Nanobody design against YbeY

The target is endoribonuclease YbeY from Neorickettsia sennetsu: MLEIRITDPRWTKKLKNLDALLQKALECCLEGKKAEFSVVLTDDEFIRTLNKSYRGRDTPTNVLSFNYTNEQIGIGIIGEVILSFDRLVIEALENEIKFEDHLLHMFIHGVLHVLGYDHSSDRETLAMEKKEEEILKKLALLG

The starting nanobody, numbered sequentially along its chain: DVQLVESGGGLVQPGGSLRLSCAASESIFDPLFRAWYRQGPGEQRELVAVIRILGTIKYADSVKGRFTISRDNAKNMVYLLMSNLRPEDTAVYYCNRGGDLPWGQGTQVTVSS

The two are predicted to dock like this:
């Protein structure tokens, strides 16, 4: 259901429960939908090359996501989320939030993009933020 | 401006084999992943196989064990080796970089009984 690939050992040094944490977060996002996801836990250098190659921006970003399933009919969603350790650490410090909470938020954000949410308008942004909040609350109740 | 060009399709009997090829018009992009899609008559385009960012491969359930996706980074080529073909595999086959490039004309595969 979720395949986790770690290319930078700083991730496991920073947070020991990555697998369980991300598995639960994905389950909450999917709400029973059939999907196959992978997550690549990487760094600024690697995500910068992807951001340049696939989005035309030669700069690091906190999260990238890919929807490999062109349509949802007959085959479950196949998605991939890429996260930068460096960006998440910096952003967590700047905003005075726990790394774990920021990780969950950015991972959920990436998954929701694969599921069809967008930031193209104020209405879409508000809907996505509301959905992110709902999922984060659900995760907090599950402990 | 990158274009992907599909080739290698044709008419084949059930049980036969074909190898599809996908060439990029420009070599400046990183070939970290490529995907094959197909569209049967009156159907929507569906994912057949994908090589993901770190090289992991996923196949549609309908083709597992019969199709093999591969790539040759030196030639900037992606391949789909199709074995044990069935009439249900009849479709126009397209390659793409996970759906984020313009679609090509595709290559027709026809499996006739």
């Amino acid at each position: 259901m979720l395949e986790i690939r770690i290319t930078d050992p700083r991730w496991t040094k920073k947070l020991k429960n990555l697998d369980a944490l991300l598995q639960k977060a994905l389950e909450c996002c999917l709400e029973g939908k059939k999907a196959e996801f992978s997550v690549v836990l990487t760094d600024d250098e690697f995500i910068r090359t992807l951001n340049k190659s696939y989005r035309g921006r030669d700069t690091p970003t906190n999260v990238l996501s890919f929807n490999y399933t062109n349509e949802q009919i007959g085959i479950g969603i196949i998605g991939e989320v890429i996260l930068s350790f460096d960006r998440l650490v910096i952003e967590a410090l700047e905003n005075e939030i726990k790394f774990e909470d920021h990780l969950l938020h950015m991972f959920i954000h990436g998954v929701l993009h694969v599921l069809g949410y967008d930031h193209s308008s104020d209405r879409e942004t508000l809907a996505m933020e509301k959905k992110e909040e709902e999922i984060l609350k659900k995760l907090a109740l599950l402990g | 401006d990158v274009q992907l060009v599909e080739s290698g399709g044709g008419l084949v009997q059930p049980g036969g084999s074909l190898r599809l090829s996908c060439a990029a018009s420009e070599s400046i992009f990183d070939p970290l992943f490529r995907a094959w899609y197909r569209q049967g008559p009156g159907e929507q385009r569906e994912l057949v196989a994908v090589i993901r960012i770190l090289g992991t491969i996923k196949y549609a359930d309908s083709v597992k064990g019969r199709f093999t996706i591969s790539r040759d980074n030196a030639k900037n080529m992606v391949y789909l080796l199709m074995s044990n073909l069935r009439p249900e595999d009849t479709a126009v086959y397209y390659c793409n970089r996970g759906g984020d490039l313009p679609w090509g004309q595709g290559t027709q595969v026809t499996v006739s009984s």

Every structure and outcome here is a computed prediction, with no measured affinity behind it.

1. Problem: The first design makes I53K, K58F and R97V in the binder. Ile53 sits among target Phe46, Leu50, Phe66 and Ile82, Lys58 salt-bridges target Glu36, and Arg97 hydrogen-bonds to the backbone of target Ser53. Does predicted binding go up, down or stay flat? Solution: Down, with no reliable pose. Burying a charge and losing polar links could both hurt. The starting nanobody remains the reference, our best so far.

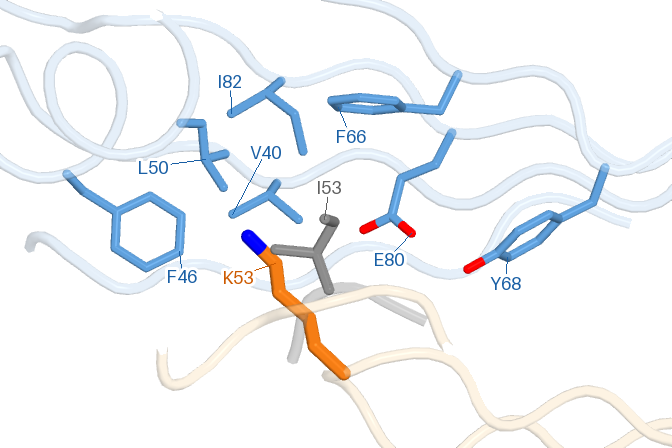
I53K near target Phe46, Leu50, Phe66 and Ile82, with the old side chain gray, the new one orange and target residues blue. Dashes in these pictures mark polar contacts in a single prediction; the text goes by what most predictions agree on, which may be fewer bonds.

2. Problem: Binder Thr56, in CDR2, grazes target Glu3 and Arg5. Is T56V a predicted upgrade or downgrade? Solution: A downgrade, without a dependable pose. Valine keeps the shape but lacks the hydroxyl, which probably suits these charged neighbors.

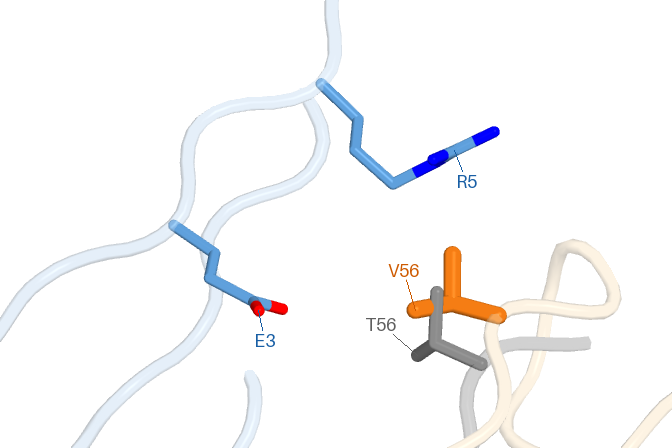
T56V beside target Glu3 and Arg5.

3. Problem: Ile53 fills a hydrophobic target pocket, its backbone hydrogen-bonded to target Glu80. Is I53M predicted to retain less affinity than the reference? Solution: Yes, less, and its placement is uncertain. Methionine is also hydrophobic, so the pocket may prefer isoleucine's stiff, branched shape.

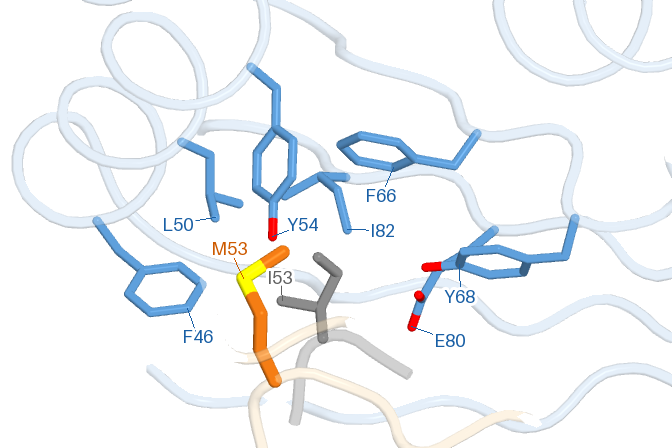
I53M, laid onto the earlier pose, near target Phe46, Leu50, Phe66 and Ile82.

4. Problem: In CDR3, Gly98 brushes target Asn67 and Tyr68, while Gly99 has no lasting contact. Suppose we introduce G98A and G99Y: what happens to predicted binding? Solution: It improves, giving a new reference. Ala98 meets target Phe66 and Tyr68, and Tyr99 lies along target Thr69, Asn70 and Glu71. Together they probably add contact surface and stiffen the loop.

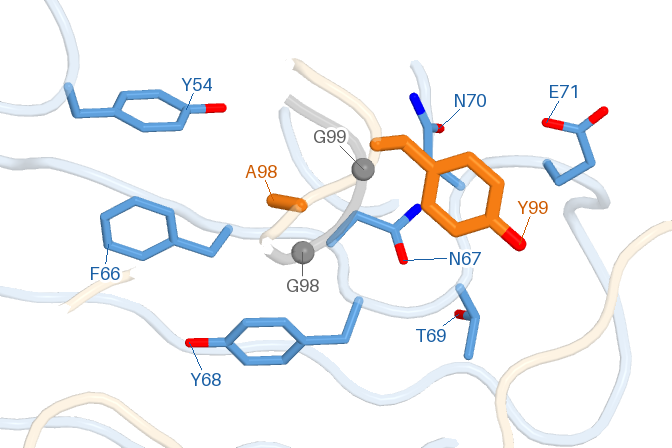
G98A and G99Y near target Phe66, Tyr68, Thr69 and Asn70.

5. Problem: Binder Arg34 skims target Tyr68, and Arg52 salt-bridges target Glu3 while resting on Tyr68 and Glu80. With R34L and R52S, is predicted binding up, down or flat? Solution: Sharply down, with no trustworthy pose. Serine probably cannot reach Arg52's partners, though either change could be responsible.

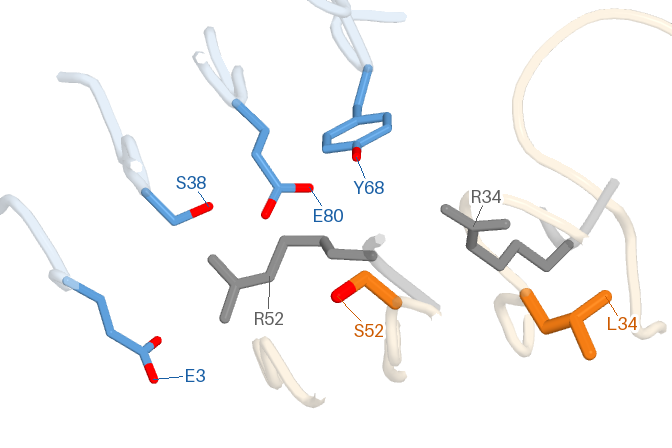
R52S and R34L with target Glu3, Tyr68 and Glu80.

6. Problem: Pro31, in CDR1, only just reaches target Ser53. Is P31N a predicted upgrade or downgrade? Solution: A large downgrade, with no settled pose. So faint a contact does not explain it; loop shape may matter in this reference.

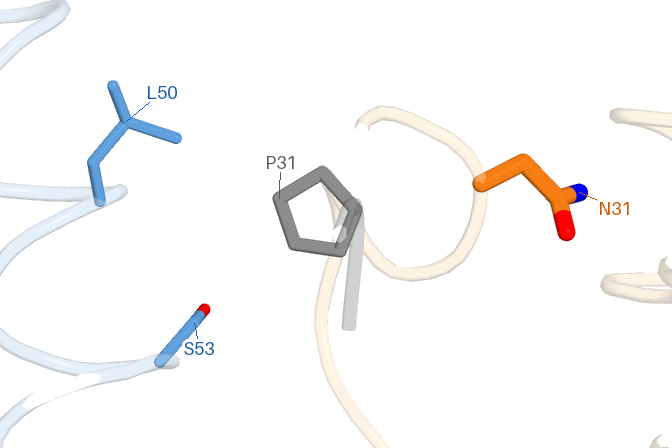
P31N near target Leu50 and Ser53.

7. Problem: Binder Asp30 hydrogen-bonds to target Ser53, and Ala98 nestles against target Phe66 and Tyr68. Is a design with D30K and A98K expected to retain less affinity? Solution: Yes, far less, and no convincing pose emerges. One lysine reverses a charge, and the other may crowd the aromatic rings.

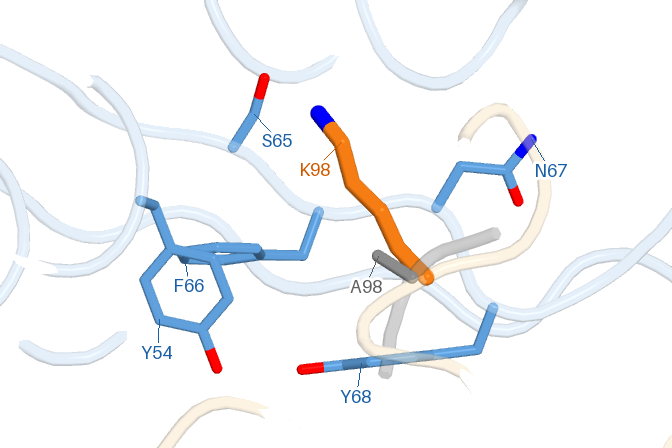
A98K beside target Tyr54, Phe66 and Tyr68.

8. Problem: Binder Pro31 grazes target Ser53, Leu32 leans on target Tyr54, and Arg97 touches both. Suppose we introduce P31H, L32S and R97K: what does the prediction show? Solution: Weaker binding and an uncertain pose. Losing leucine's hydrophobic contact is one plausible cause among three changes.

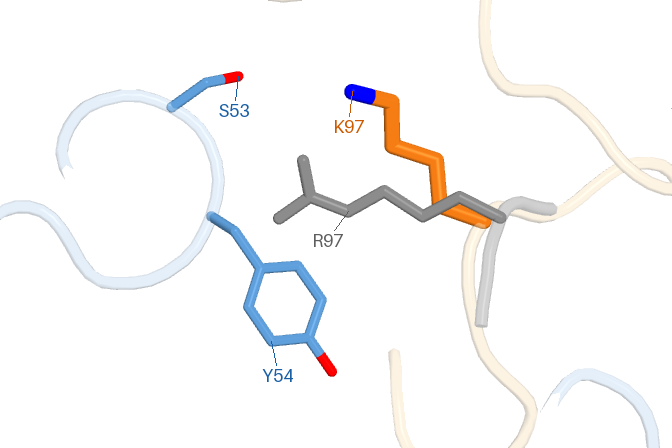
R97K, laid onto the earlier pose, with target Ser53 and Tyr54.

9. Problem: Binder Pro31 brushes target Ser53, Thr56 brushes target Arg5, and Arg97 contacts target Ser53 and Tyr54. With P31N, T56S and R97P, is predicted binding up, down or flat? Solution: Up, and this becomes the reference. Asn31's backbone hydrogen-bonds to target Tyr54, Ser56 lightly meets target Glu3 and Arg5, and Pro97 has no stable contact. P31N alone lost ground, so its effect seems to depend on the accompanying changes.

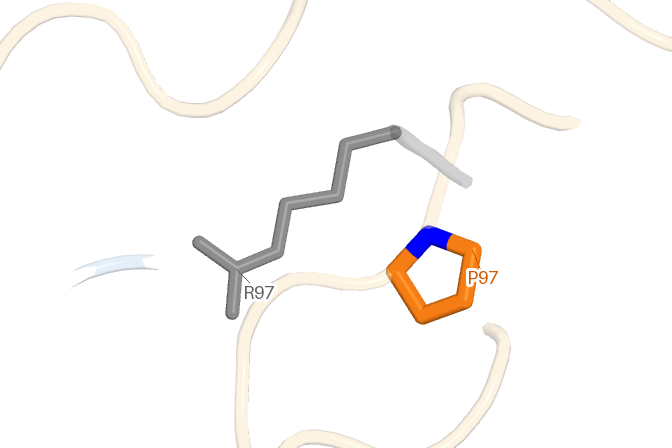
R97P, with the old binder laid onto the new pose and no target residue close enough to draw.

10. Problem: In CDR2, Val50 rests on target Tyr68, Arg52 pairs with target Glu3, and Ile53 occupies the pocket. Do V50A, R52Y and I53L make a predicted upgrade or downgrade? Solution: A steep downgrade, lacking a reliable pose. Even leucine may fit the pocket poorly, but the smaller alanine and lost charge are also suspects.

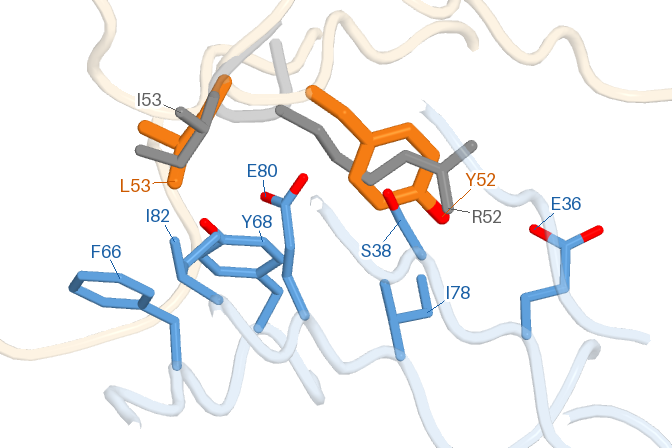
I53L and R52Y near target Phe66, Tyr68, Glu80 and Ile82.

11. Problem: Binder Lys58 salt-bridges target Glu36 and lies against target Ile78. Is K58R predicted to retain less affinity? Solution: No, it holds more and becomes the reference. Arg58 keeps both contacts and lies more fully against Glu36, probably helped by its broad, flat charged group.

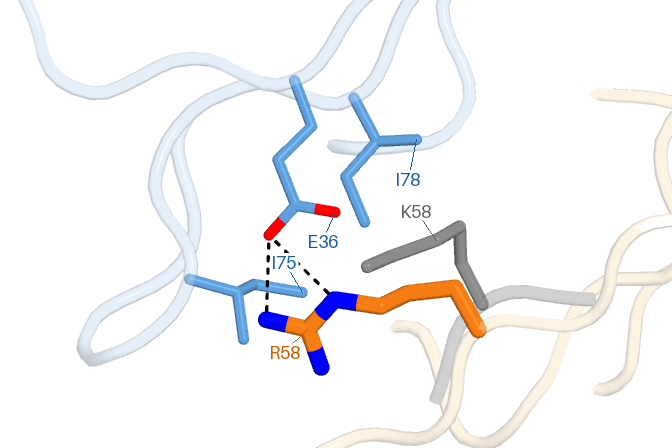
K58R with target Glu36, Ile75 and Ile78.

12. Problem: Phe33, in CDR1, presses on target Tyr54, Phe66 and Tyr68. Suppose we introduce F33G: what happens to predicted binding? Solution: It improves greatly, and we carry it forward. Gly33 merely grazes target Tyr68, but binder Leu32 now reaches target Leu50 and Phe66. Removing the ring apparently lets its neighbor settle in.

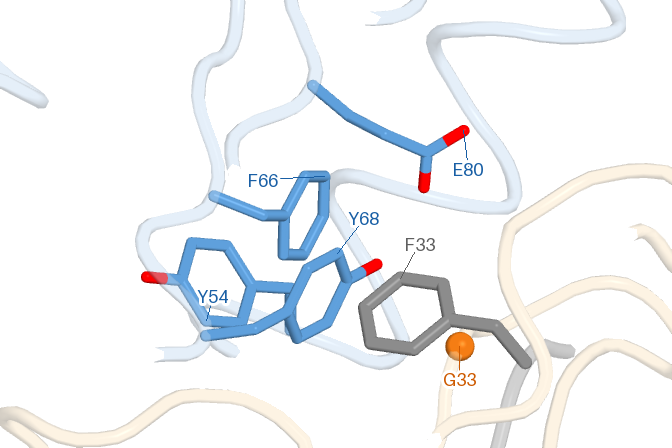
F33G near target Tyr54, Phe66 and Tyr68.

13. Problem: Binder Phe29 contacts target Phe46, Thr49 and Leu50, Arg52 rests on target Glu80, and Tyr99 runs along target Asn67 through Asn70. With F29T, R52W and Y99L, is predicted binding up, down or flat? Solution: Far down, and the binder shifts. Trp52 spreads over target Tyr68 and Ile78, and Leu99 moves to target Tyr54 and Phe66. Thr29 and Leu32 lose the hydrophobic patch, which probably outweighs those gains.

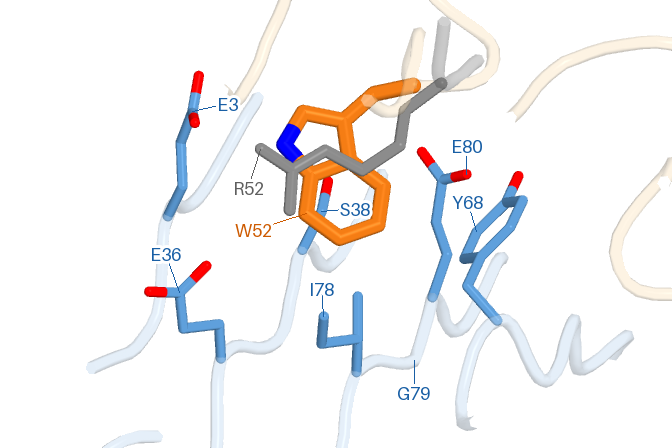
R52W near target Ser38, Tyr68, Ile78 and Glu80.

14. Problem: Binder Gly55 has no lasting contact, Tyr99 pairs backbones with target Asn67 and reaches Asn70, and Leu101 touches target Tyr54. Do G55I, Y99M and L101A make a predicted upgrade or downgrade? Solution: A large downgrade. Met99 keeps the backbone bond but loses target Asn70, while Ile55 and Ala101 hold no contact. The lost ring may matter, or isoleucine may strain the CDR2 turn.

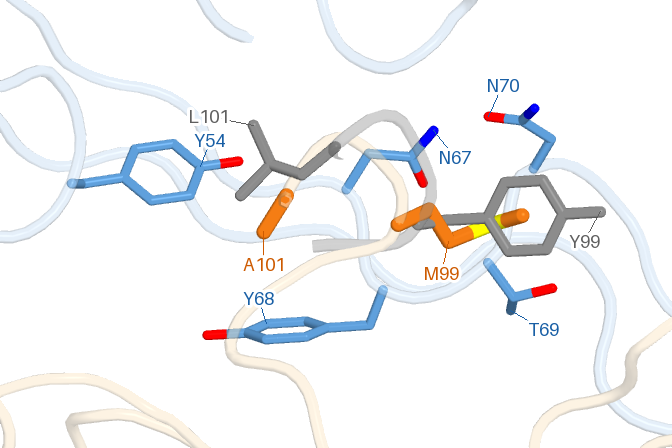
Y99M and L101A with target Tyr54, Asn67, Thr69 and Asn70.

15. Problem: Binder Leu54 lies on target Arg5, Thr7, Val40 and Phe46, and Arg58 pairs with target Glu36. Is a design with L54I and R58G expected to retain less affinity? Solution: Yes, much less. Ile54 moves toward target Glu3, Ile4 and Ser38, adding a backbone bond to target Glu80. Gly58 loses the salt bridge, a likely cost, and binder Leu32 leaves target Leu50 and Phe66.

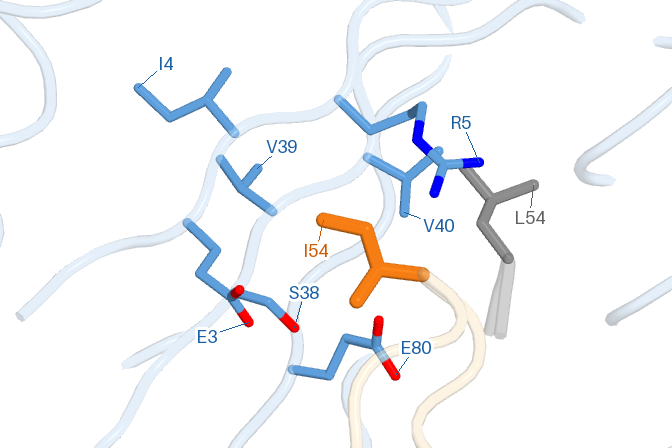
L54I near target Glu3, Arg5, Val40 and Glu80.

16. Problem: Binder Arg34 has no stable contact, Leu54 lies on target Arg5 and Val40, and Leu101 touches target Tyr54. Suppose we introduce R34I, L54I and L101G: what does the prediction show? Solution: Better binding, and a new reference. Ile54 again lines the target's strands, with backbone bonds to Arg5 and Glu80, while Ile34 and Gly101 hold no contact. No change is isolated, but the contrast points to R58G as the previous design's problem.

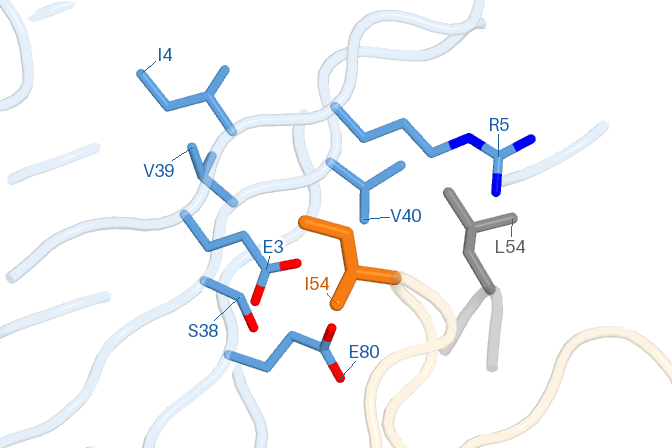
L54I with target Ile4, Arg5, Ser38 and Glu80.

17. Problem: Binder Asn31 hydrogen-bonds to target Thr49, Ile54 lines the target's strands, and Ser56 hydrogen-bonds to target Glu3. With N31G, I54Y and S56T, is predicted binding up, down or flat? Solution: Sharply down, in a shifted pose. Thr56 keeps its bond, but Gly31 loses target Thr49, and binder Tyr54 loses target Val40 and Glu80. The ring may be too bulky here.

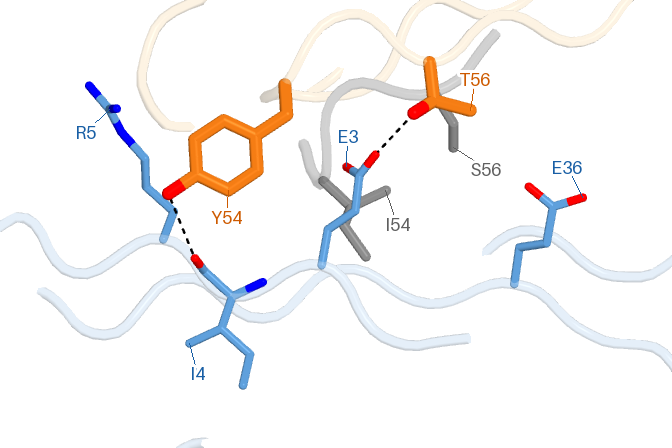
I54Y and S56T, with the old binder laid onto the new pose, near target Glu3, Ile4 and Arg5.

18. Problem: Binder Ser56 bonds to target Glu3, Arg58 to target Glu36, and Tyr99's backbone to target Asn67. Do S56M, R58L and Y99R make a predicted upgrade or downgrade? Solution: A large downgrade, and the binder moves. The new residues still touch those partners, and Arg99 bonds to the backbone of target Thr69, but the original polar links vanish. Mere contact probably cannot replace them.

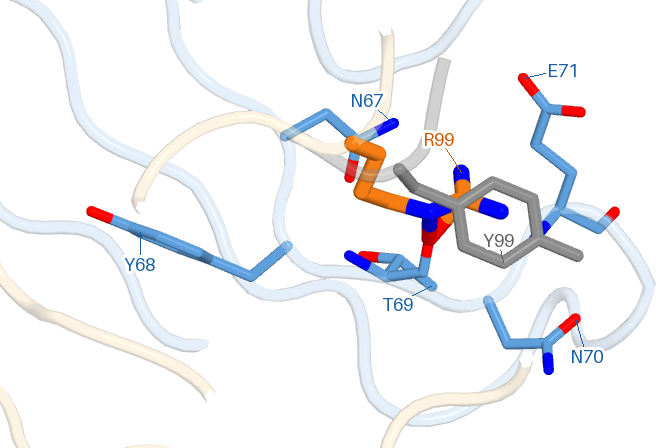
Y99R beside target Asn67, Thr69 and Asn70.

The best overall is design 16, predicted to bind far better than the start: DVQLVESGGGLVQPGGSLRLSCAASESIFDNLGIAWYRQGPGEQRELVAVIRIIGSIRYADSVKGRFTISRDNAKNMVYLLMSNLRPEDTAVYYCNPAYDGPWGQGTQVTVSS

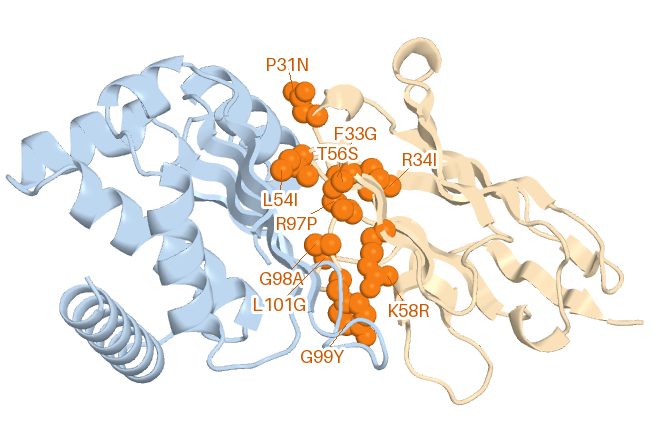
The final complex, with the target pale blue, the binder pale orange and side chains that differ from the start as orange spheres.

What does this target want? The predictions favor isoleucine at binder position 53, in the pocket formed by target Phe46, Leu50, Phe66 and Ile82, and a branched aliphatic residue at 54 against the target's strands. They favor a hydroxyl at 56 near target Glu3, and arginine at 58 for target Glu36. Glycine at 33 appears to make room for binder Leu32 against target Phe66.

With less certainty, since these positions changed only in groups, they favor Arg52 over target Tyr68 and Glu80, a small residue at 98, and Tyr99 along target Asn67, Thr69 and Asn70. They argue against replacing Ile53, giving up the positive charge at 58, or adopting Asn31 without its companion changes.